The starting design is a 63-residue minibinder that lays two helices against the small subunit of the diol dehydratase-reactivating factor from Klebsiella michiganensis. All structures and binding effects described here are predictions, and none has been measured.

Target sequence: MNGNHSAPAIAIAVIDGCDGLWREVLLGIEEEGIPFRLQHHPAGEVVDSAWQAARSSPLLVGIACDRHMLVVHYKNLPASAPLFTLMHHQDSQAHRNTGNNAARLVKGIPFRDLNSEATGEQQDE

Starting binder: MTELEKIAEALDEALGATLELYIEERDSSEASKRILRMLSRIFAKLAVAYYAVRRRIAELEAQ

Predicted starting complex, target first:
Amino acid sequence: MNGNHSAPAIAIAVIDGCDGLWREVLLGIEEEGIPFRLQHHPAGEVVDSAWQAARSSPLLVGIACDRHMLVVHYKNLPASAPLFTLMHHQDSQAHRNTGNNAARLVKGIPFRDLNSEATGEQQDE
Amino acid sequence: MTELEKIAEALDEALGATLELYIEERDSSEASKRILRMLSRIFAKLAVAYYAVRRRIAELEAQ
Repeated sequence: MNGNHSAPAIAIAVIDGCDGLWREVLLGIEEEGIPFRLQHHPAGEVVDSAWQAARSSPLLVGIACDRHMLVVHYKNLPASAPLFTLMHHQDSQAHRNTGNNAARLVKGIPFRDLNSEATGEQQDE
Repeated sequence: MTELEKIAEALDEALGATLELYIEERDSSEASKRILRMLSRIFAKLAVAYYAVRRRIAELEAQ
């Protein structure tokens, strides 16, 4: 069966082979039940690469990463204003939360900002 | 089919505008968590509708 929607996968532009640095983000995507597809690029600017990935995706969401940062972008945002930006040095909770929210974009489920800062405990209510 | 595409384009624009508002509110110095939750919920509902319309368009084009 060859159906686009039956295997929605988030496109992730991996610059300079950095995907191993972002495993916690990838786990966050996977635990929400959304597959991803890595696309390896030898070079590129992360924000623009994420935006280009979003534009080419039927899911409208694109991710790109290099050795320092990971960006979650969306097709109809201005190219210079991505939705989420994560620095590699941030803690594992920030990494996991970013992956969770990228997947929630695809699922059409409200964002979980409860743990996005990792320090604000929860913004319940 | 033209009608479905118009609906998809309107949803696409609404999705983008909703996310822009979300970013502006999040980055403001007095961000309201209730407003952020509301925008996130609006986005989610629009995304479900958009995805469904796009799937239907793709199904019709494959006939």

On the binder's first helix, Leu15, Leu19, Tyr22 and Ile23 cover a hydrophobic patch formed by target Tyr74, Leu77, Leu83 and Phe111. Polar residues flank them: Asp12 engages target Lys75 and Asn76, and Arg26 hydrogen-bonds to the backbone of target Leu83. On the second helix, Ser40, Arg41 and Ala44 follow the target loop from Gly108 to Phe111, while Phe43 meets target Tyr74 and Leu105. Further along, binder Tyr50 and Tyr51 rest against target Leu60 and Leu59, respectively.

The first candidate is Tyr51Leu, and its predicted binding is slightly impaired relative to the start. The tyrosine ring lies against target Leu59, and leucine offers a smaller, differently shaped surface. This candidate cannot be placed reliably on the target, so what the leucine touches is unknown. The starting design remains the current lead.

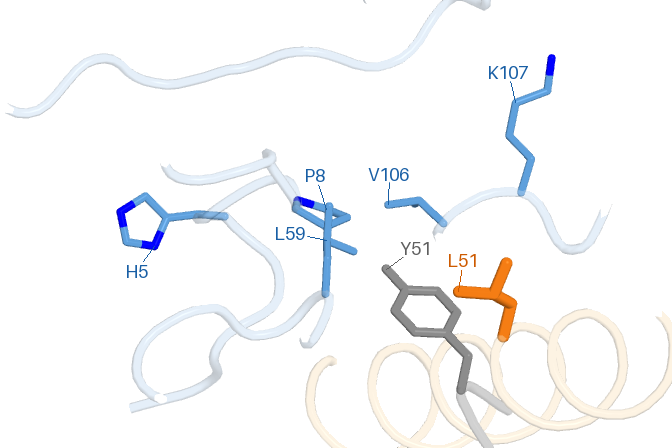
Tyr51Leu is shown with the old side chain in gray, the new one in orange, and target His5, Pro8, Leu59, Val106 and Lys107 in blue. Dashes in these pictures mark polar contacts in a single prediction; the discussion ignores those that don't recur across predictions.

The Arg55Tyr variant is expected to keep about the affinity of the current lead. Binder Arg55, late in the second helix, has no lasting contact to lose. The placement of the tyrosine variant is uncertain, and the edit is not kept.

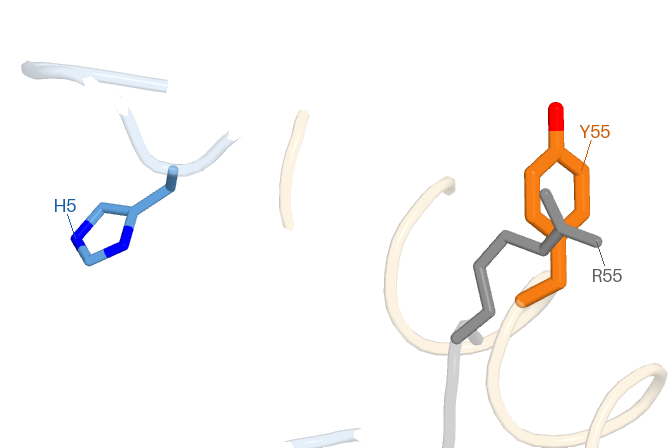
Arg55Tyr is shown beside target His5.

The binder bearing Arg55Thr is predicted to perform like the current lead. Threonine, like arginine, finds no stable partner. Elsewhere, binder Phe43 gains contact with target Phe111, and binder Val48 with target Gly108, but without evident benefit, so Arg55 stays.

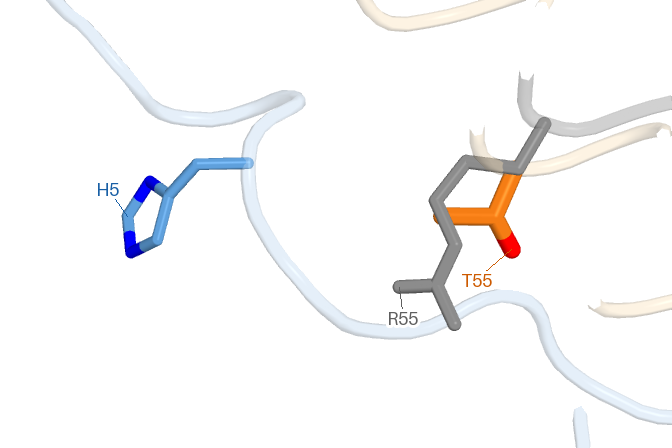
Arg55Thr is shown near target His5.

Consider Leu19Ser. Relative to the current lead, the predicted affinity of this binder is lowered. Leu19 sits amid target Tyr74, Leu77, Leu83 and Phe111, and with serine there the binder has no dependable placement. A small polar side chain probably leaves this hydrophobic patch poorly covered.

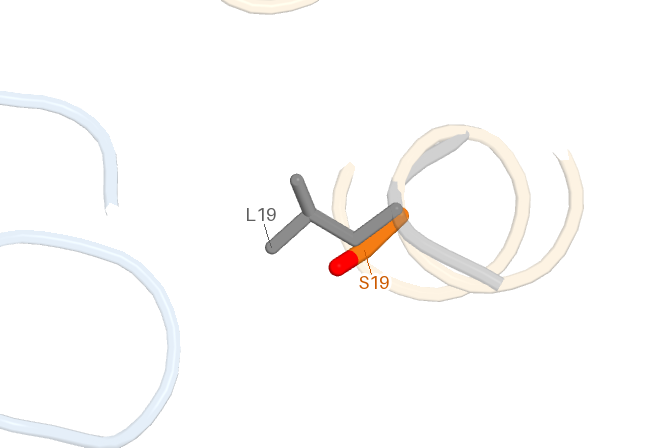
Leu19Ser is shown with the old binder laid onto the new pose and no target residue near enough to draw.

For Leu15Ile+Tyr50Arg, predicted binding is greatly improved. Both positions keep their partners, with Ile15 against target Tyr74 and Arg50 against target Leu60. Around them, binder Phe43 gains target Gly108 and Phe111, binder Ser40 stops packing against that phenylalanine, and binder Asp12 loses its salt bridge to target Lys75 and a hydrogen bond to target Asn76. The helices may settle more favorably, but the gain cannot be assigned to either edit alone. The pair becomes the current lead.

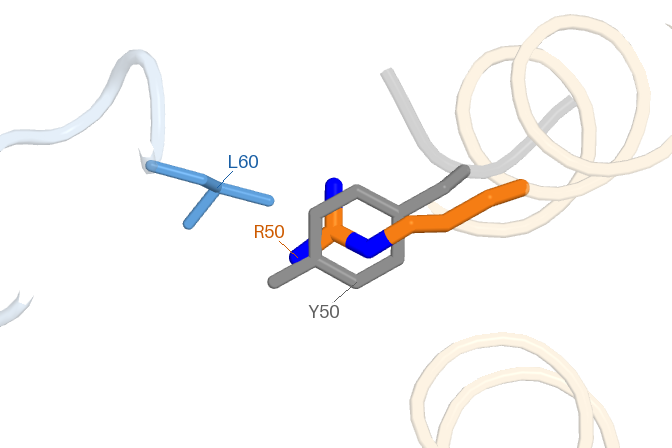
The Tyr50Arg edit is shown with target Leu60.

The Lys33Gln variant is predicted to retain roughly the affinity of the current lead. On the second helix, Lys33 now forms a salt bridge with target Asp113. Glutamine replaces it with hydrogen bonds to target Asp113 and Asn115, while binder Arg41 pairs with target Glu125. The exchange appears even, and lysine stays.

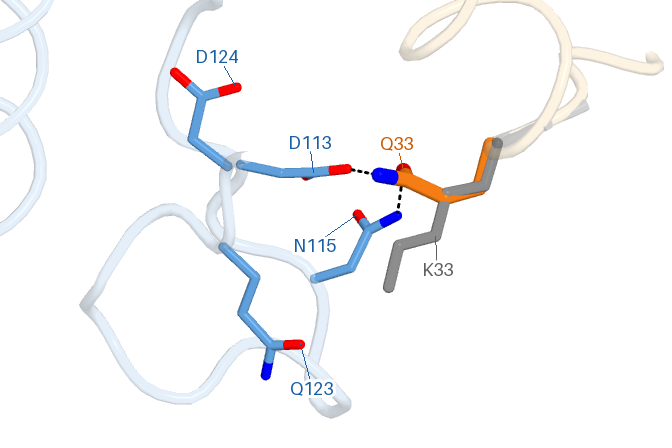
Lys33Gln is shown among target Asp113, Asn115, Gln123 and Asp124.

The binder bearing Lys33Asn is computed to underperform the current lead. The salt bridge to target Asp113 disappears, and asparagine finds no steady replacement, although binder Tyr22 gains contact with target Leu83. Asparagine carries glutamine's amide on a chain one carbon shorter, which suggests that reach matters more than charge here.

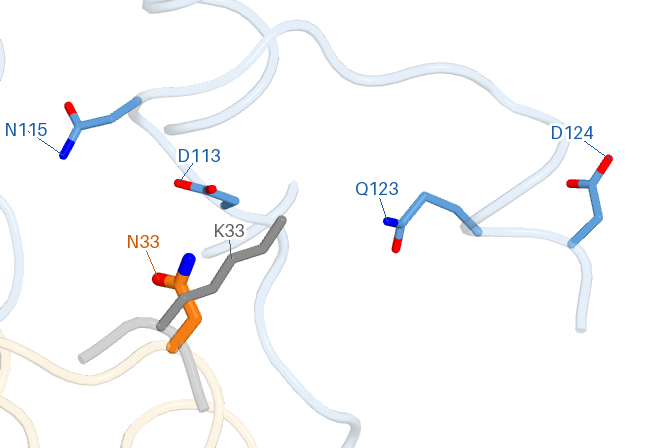
Lys33Asn is shown with target Asp113, Asn115, Gln123 and Asp124.

Take Tyr22Val. Against the current lead, modelled affinity is sharply lowered. The tyrosine ring lies against target Phe111, whereas valine only grazes target Leu83 and Leu114. Binder Ser40 also loses target Pro110, and new contacts elsewhere, such as binder Leu36 with target Leu114, do not compensate. Valine is probably too short to replace the aromatic packing.

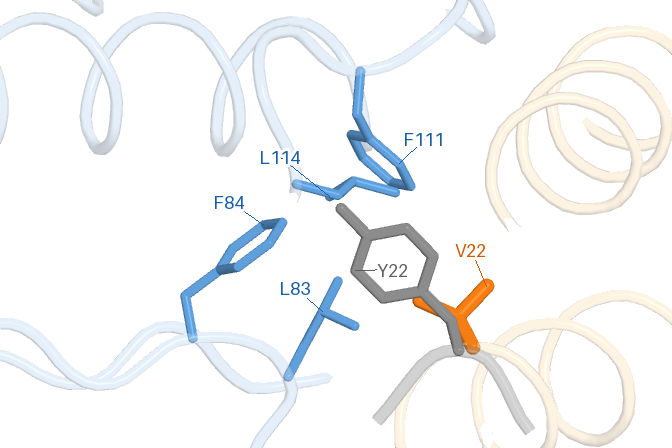
Tyr22Val is shown with target Leu83, Phe84, Phe111 and Leu114.

Binding-wise, the Ile23Leu variant is predicted to be severely impaired. Ile23 fits against target Leu77 and Leu83, but the leucine candidate yields no trustworthy arrangement of the complex. Since these side chains have the same size and differ in where they branch, shape may be what matters, though there are no new contacts to confirm it.

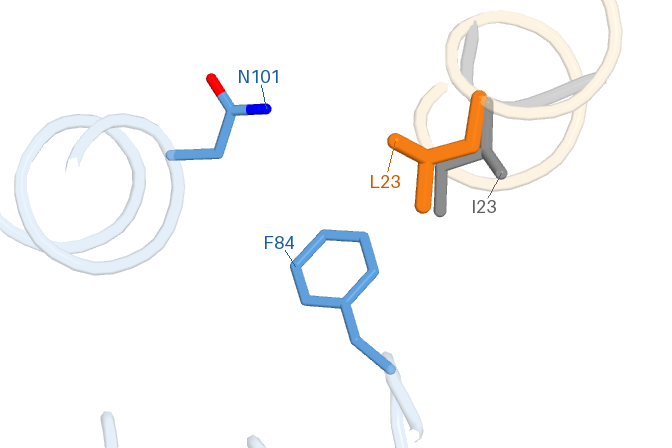
Ile23Leu is shown with target Phe84 and Asn101, the old binder laid onto the new pose.

The Tyr51Asn variant is expected to gain a little affinity for the target. In the current lead, Tyr51 no longer holds a steady contact. Asparagine hydrogen-bonds to the backbone of target Val106, and binder Asp12 picks up contact with target Leu60. A compact polar group seems to suit this edge of the interface better than tyrosine or the leucine tried earlier. The edit is carried forward.

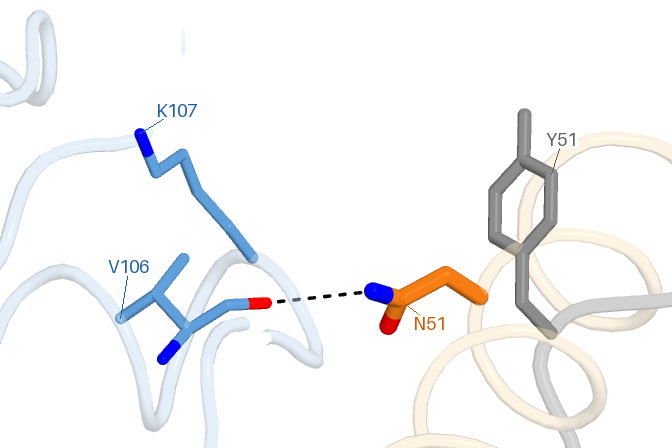
Tyr51Asn is shown beside target Val106 and Lys107.

The binder bearing Arg50Leu is predicted to fall far short of the current lead. Arg50 now both lies along target Leu60 and hydrogen-bonds to the backbone of target Pro58, while leucine merely brushes target Leu60 and Tyr74. Binder Asn51 also loses its bond to target Val106, even as binder Asp12 gains polar contacts. Arginine's long stem and hydrogen-bonding tip probably provide an anchor that leucine cannot.

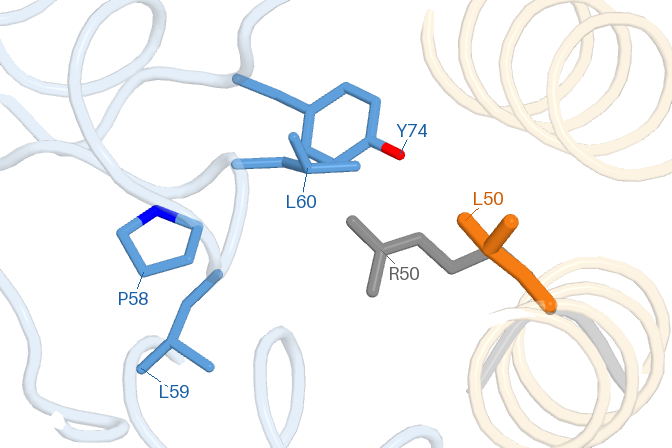
Arg50Leu is shown with target Pro58, Leu59, Leu60 and Tyr74.

Consider Gly16Gln+Ile23Ser. Computed affinity is lowered relative to the current lead. Where glycine hardly reaches the target, Gln16 contacts target Asn76 and bonds to its backbone. Ser23 keeps target Leu83 and bonds to the backbone of target Pro82, but gives up target Leu77. The binder shifts, bringing its Tyr22 and Arg26 against target Phe84 while its Asp12 and Ser40 lose contacts. The new hydrogen bonds may not repay the disturbed fit, but the two edits cannot be judged separately.

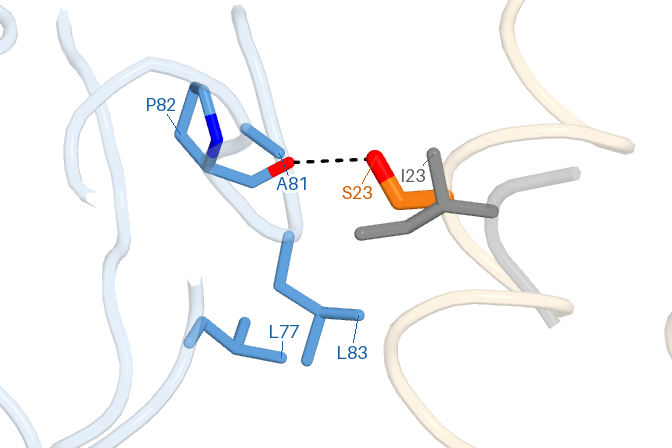
The Ile23Ser edit is shown with target Leu77, Ala81, Pro82 and Leu83.

With Asp12Glu, predicted binding is slightly improved. Asp12 touches target Leu60 and makes a backbone hydrogen bond with target Asn76. Glutamate keeps that bond and trades the leucine contact for hydrogen bonds to target Tyr74 and Asn76, plausibly thanks to its extra length. Binder Arg50 also bonds to target Tyr74, while binder Asn51 lets go of target Val106. This candidate becomes the current lead.

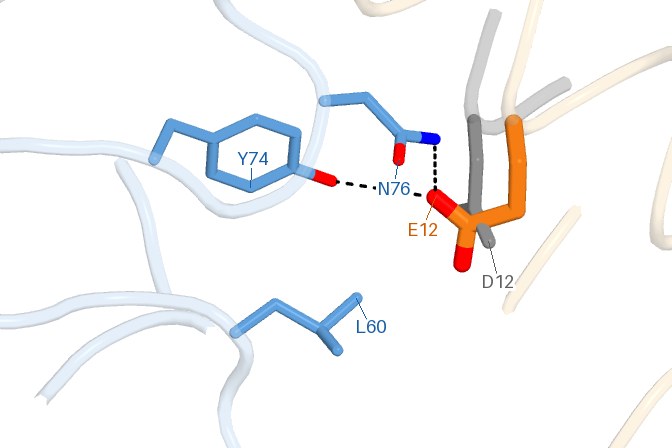
Asp12Glu is shown with target Leu60, Tyr74 and Asn76.

The Ala17Val variant is expected to lose affinity for the target. Neither side chain makes a lasting contact, and the contacts gained elsewhere do not explain the loss. One possibility is that valine, a poorer helix former than alanine, unsettles the binder's first helix.

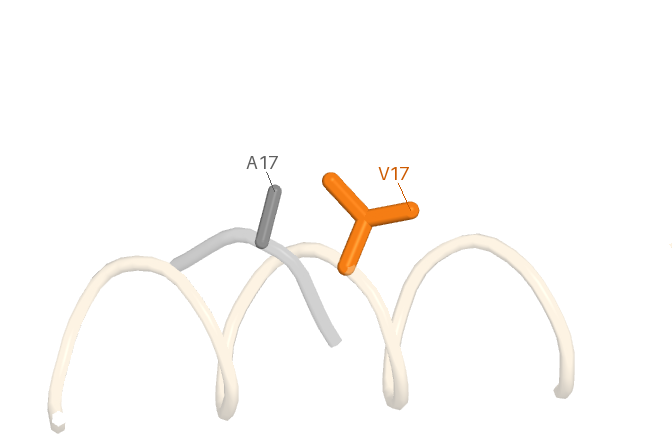
Ala17Val is shown with no target residue close enough to draw.

The binder bearing Arg34Glu is modelled as performing much like the current lead. Reversing this charge on the second helix removes a salt bridge to Glu125, the target's terminal residue, while binder Arg54 and Arg55 gain contacts with target His5. Chain ends are often mobile, so such contacts may count for little. The edit is not kept.

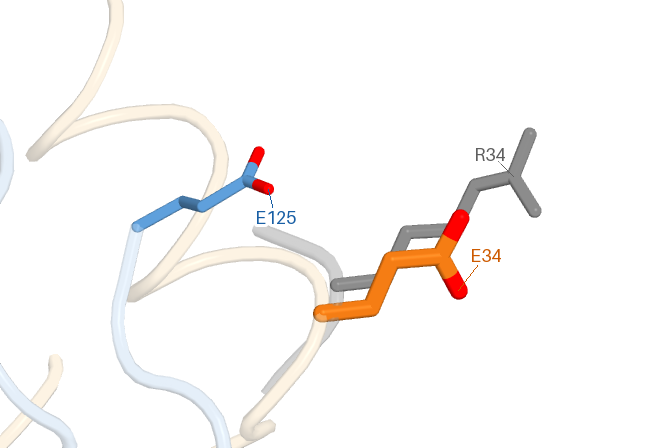
Arg34Glu is shown with target Glu125.

Now take Arg26Val. Relative to the current lead, predicted affinity is neither appreciably raised nor lowered. Arginine's hydrogen bond to the backbone of target Leu83 gives way to hydrophobic contact with target Leu114, which binder Tyr22 also reaches. Binder Leu19 meanwhile loses target Leu77. Gains and losses seem to cancel, and Arg26 stays.

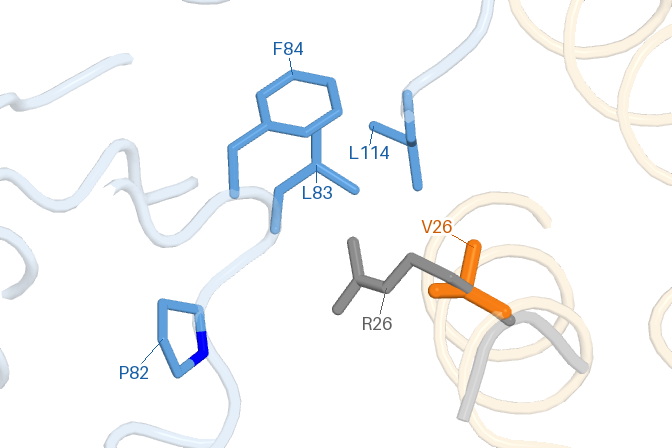
Arg26Val is shown among target Pro82, Leu83, Phe84 and Leu114.

In terms of predicted binding, the Arg41Glu variant is slightly improved. Both side chains lean on target Pro110, presumably through their nonpolar stems, and binder Glu12 gains packing against target Tyr74. The local contacts do not show why the opposite charge helps. The edit joins the current lead.

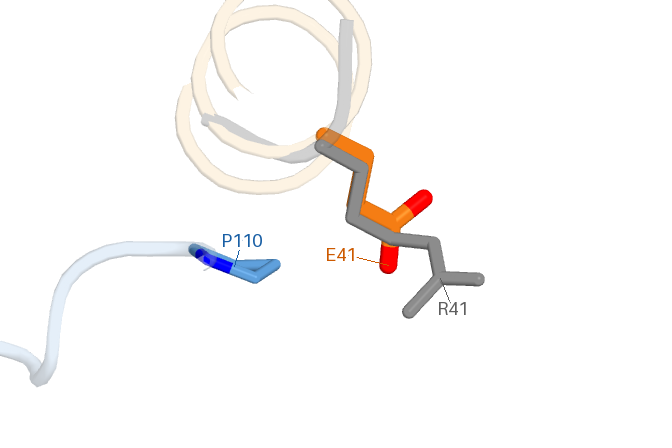
Arg41Glu is shown beside target Pro110.

The Phe43Thr variant is predicted to gain affinity for the target. Phenylalanine contacts target Leu105, Gly108 and Phe111, whereas threonine only skims Leu105. Binder Ala44 now meets target Gly108. Binder Glu12 and Arg50 lose their side-chain contacts with target Tyr74, but the glutamate gains a backbone hydrogen bond there and contact with target Leu60. Removing the bulky ring may let the second helix seat more comfortably. This edit is carried forward.

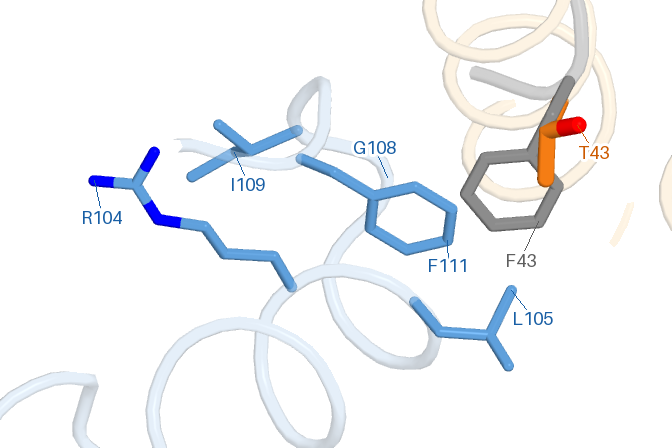
Phe43Thr is shown with target Arg104, Leu105, Gly108, Ile109 and Phe111.

The binder bearing Leu36Tyr+Asn51Trp is expected to underperform the current lead slightly. Leu36 has no regular partner, while Tyr36 reaches target Asp113. Asn51 has by now regained its bond to the backbone of target Val106, and tryptophan preserves it while adding contact with target Leu59. Binder Lys33 and Arg37 also engage target Glu117. These added contacts do not explain the decline, which cannot be pinned on either edit, and neither is kept.

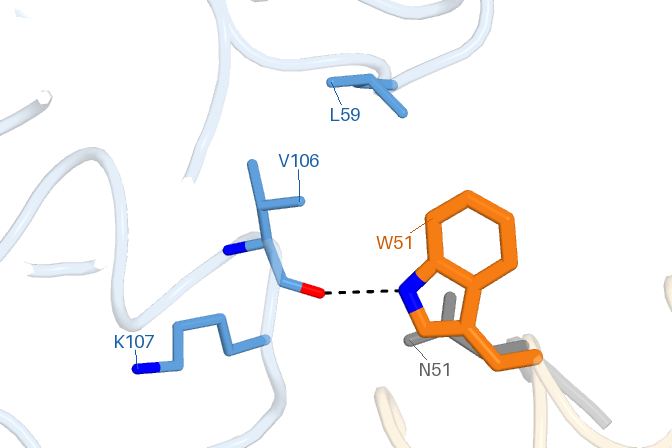
The Asn51Trp edit is shown with target Leu59, Val106 and Lys107.

The best design overall carries Asp12Glu+Leu15Ile+Arg41Glu+Phe43Thr+Tyr50Arg+Tyr51Asn. It is predicted to bind far better than the start, and its interface is modelled with confidence.

Final binder: MTELEKIAEALEEAIGATLELYIEERDSSEASKRILRMLSEITAKLAVARNAVRRRIAELEAQ

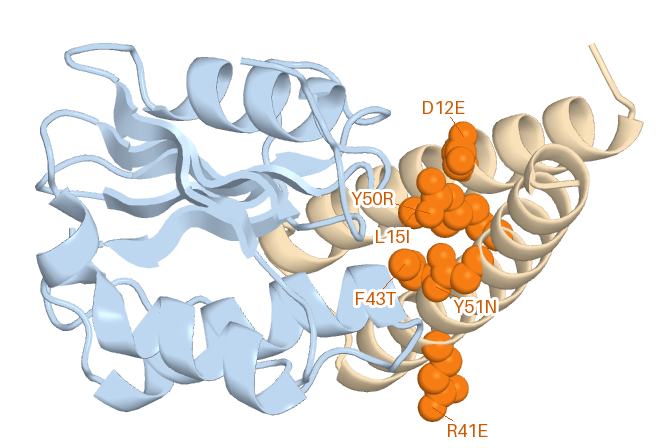
The whole final complex is shown with the target in pale blue, the binder in pale orange, and the side chains that differ from the start as orange spheres.

Against this target, the predictions favor a closely fitted hydrophobic face on the binder's first helix: Leu19 at the center, an aromatic Tyr22 against target Phe111, and Ile23 against target Leu77 and Leu83. Binder Ile15 covers target Tyr74, though its own contribution is not isolated. On the second helix, they favor threonine over phenylalanine at position 43, alongside the small Ser40 and Ala44 that meet the target's Gly108 to Phe111 loop.

Around this core, the predictions favor polar side chains that can reach a partner. The clearest case is binder Arg50, bonded to the backbone of target Pro58, with smaller gains from binder Glu12, Glu41 and Asn51. Lysine and glutamine serve about equally at binder position 33, and positions 26, 34 and 55 tolerate the replacements tried. The predictions argue against shrinking binder Leu19 or Tyr22, changing the branching of Ile23, or placing leucine at 50, asparagine at 33 or valine at 17. Nor do they reward bulk simply because it touches more of the target.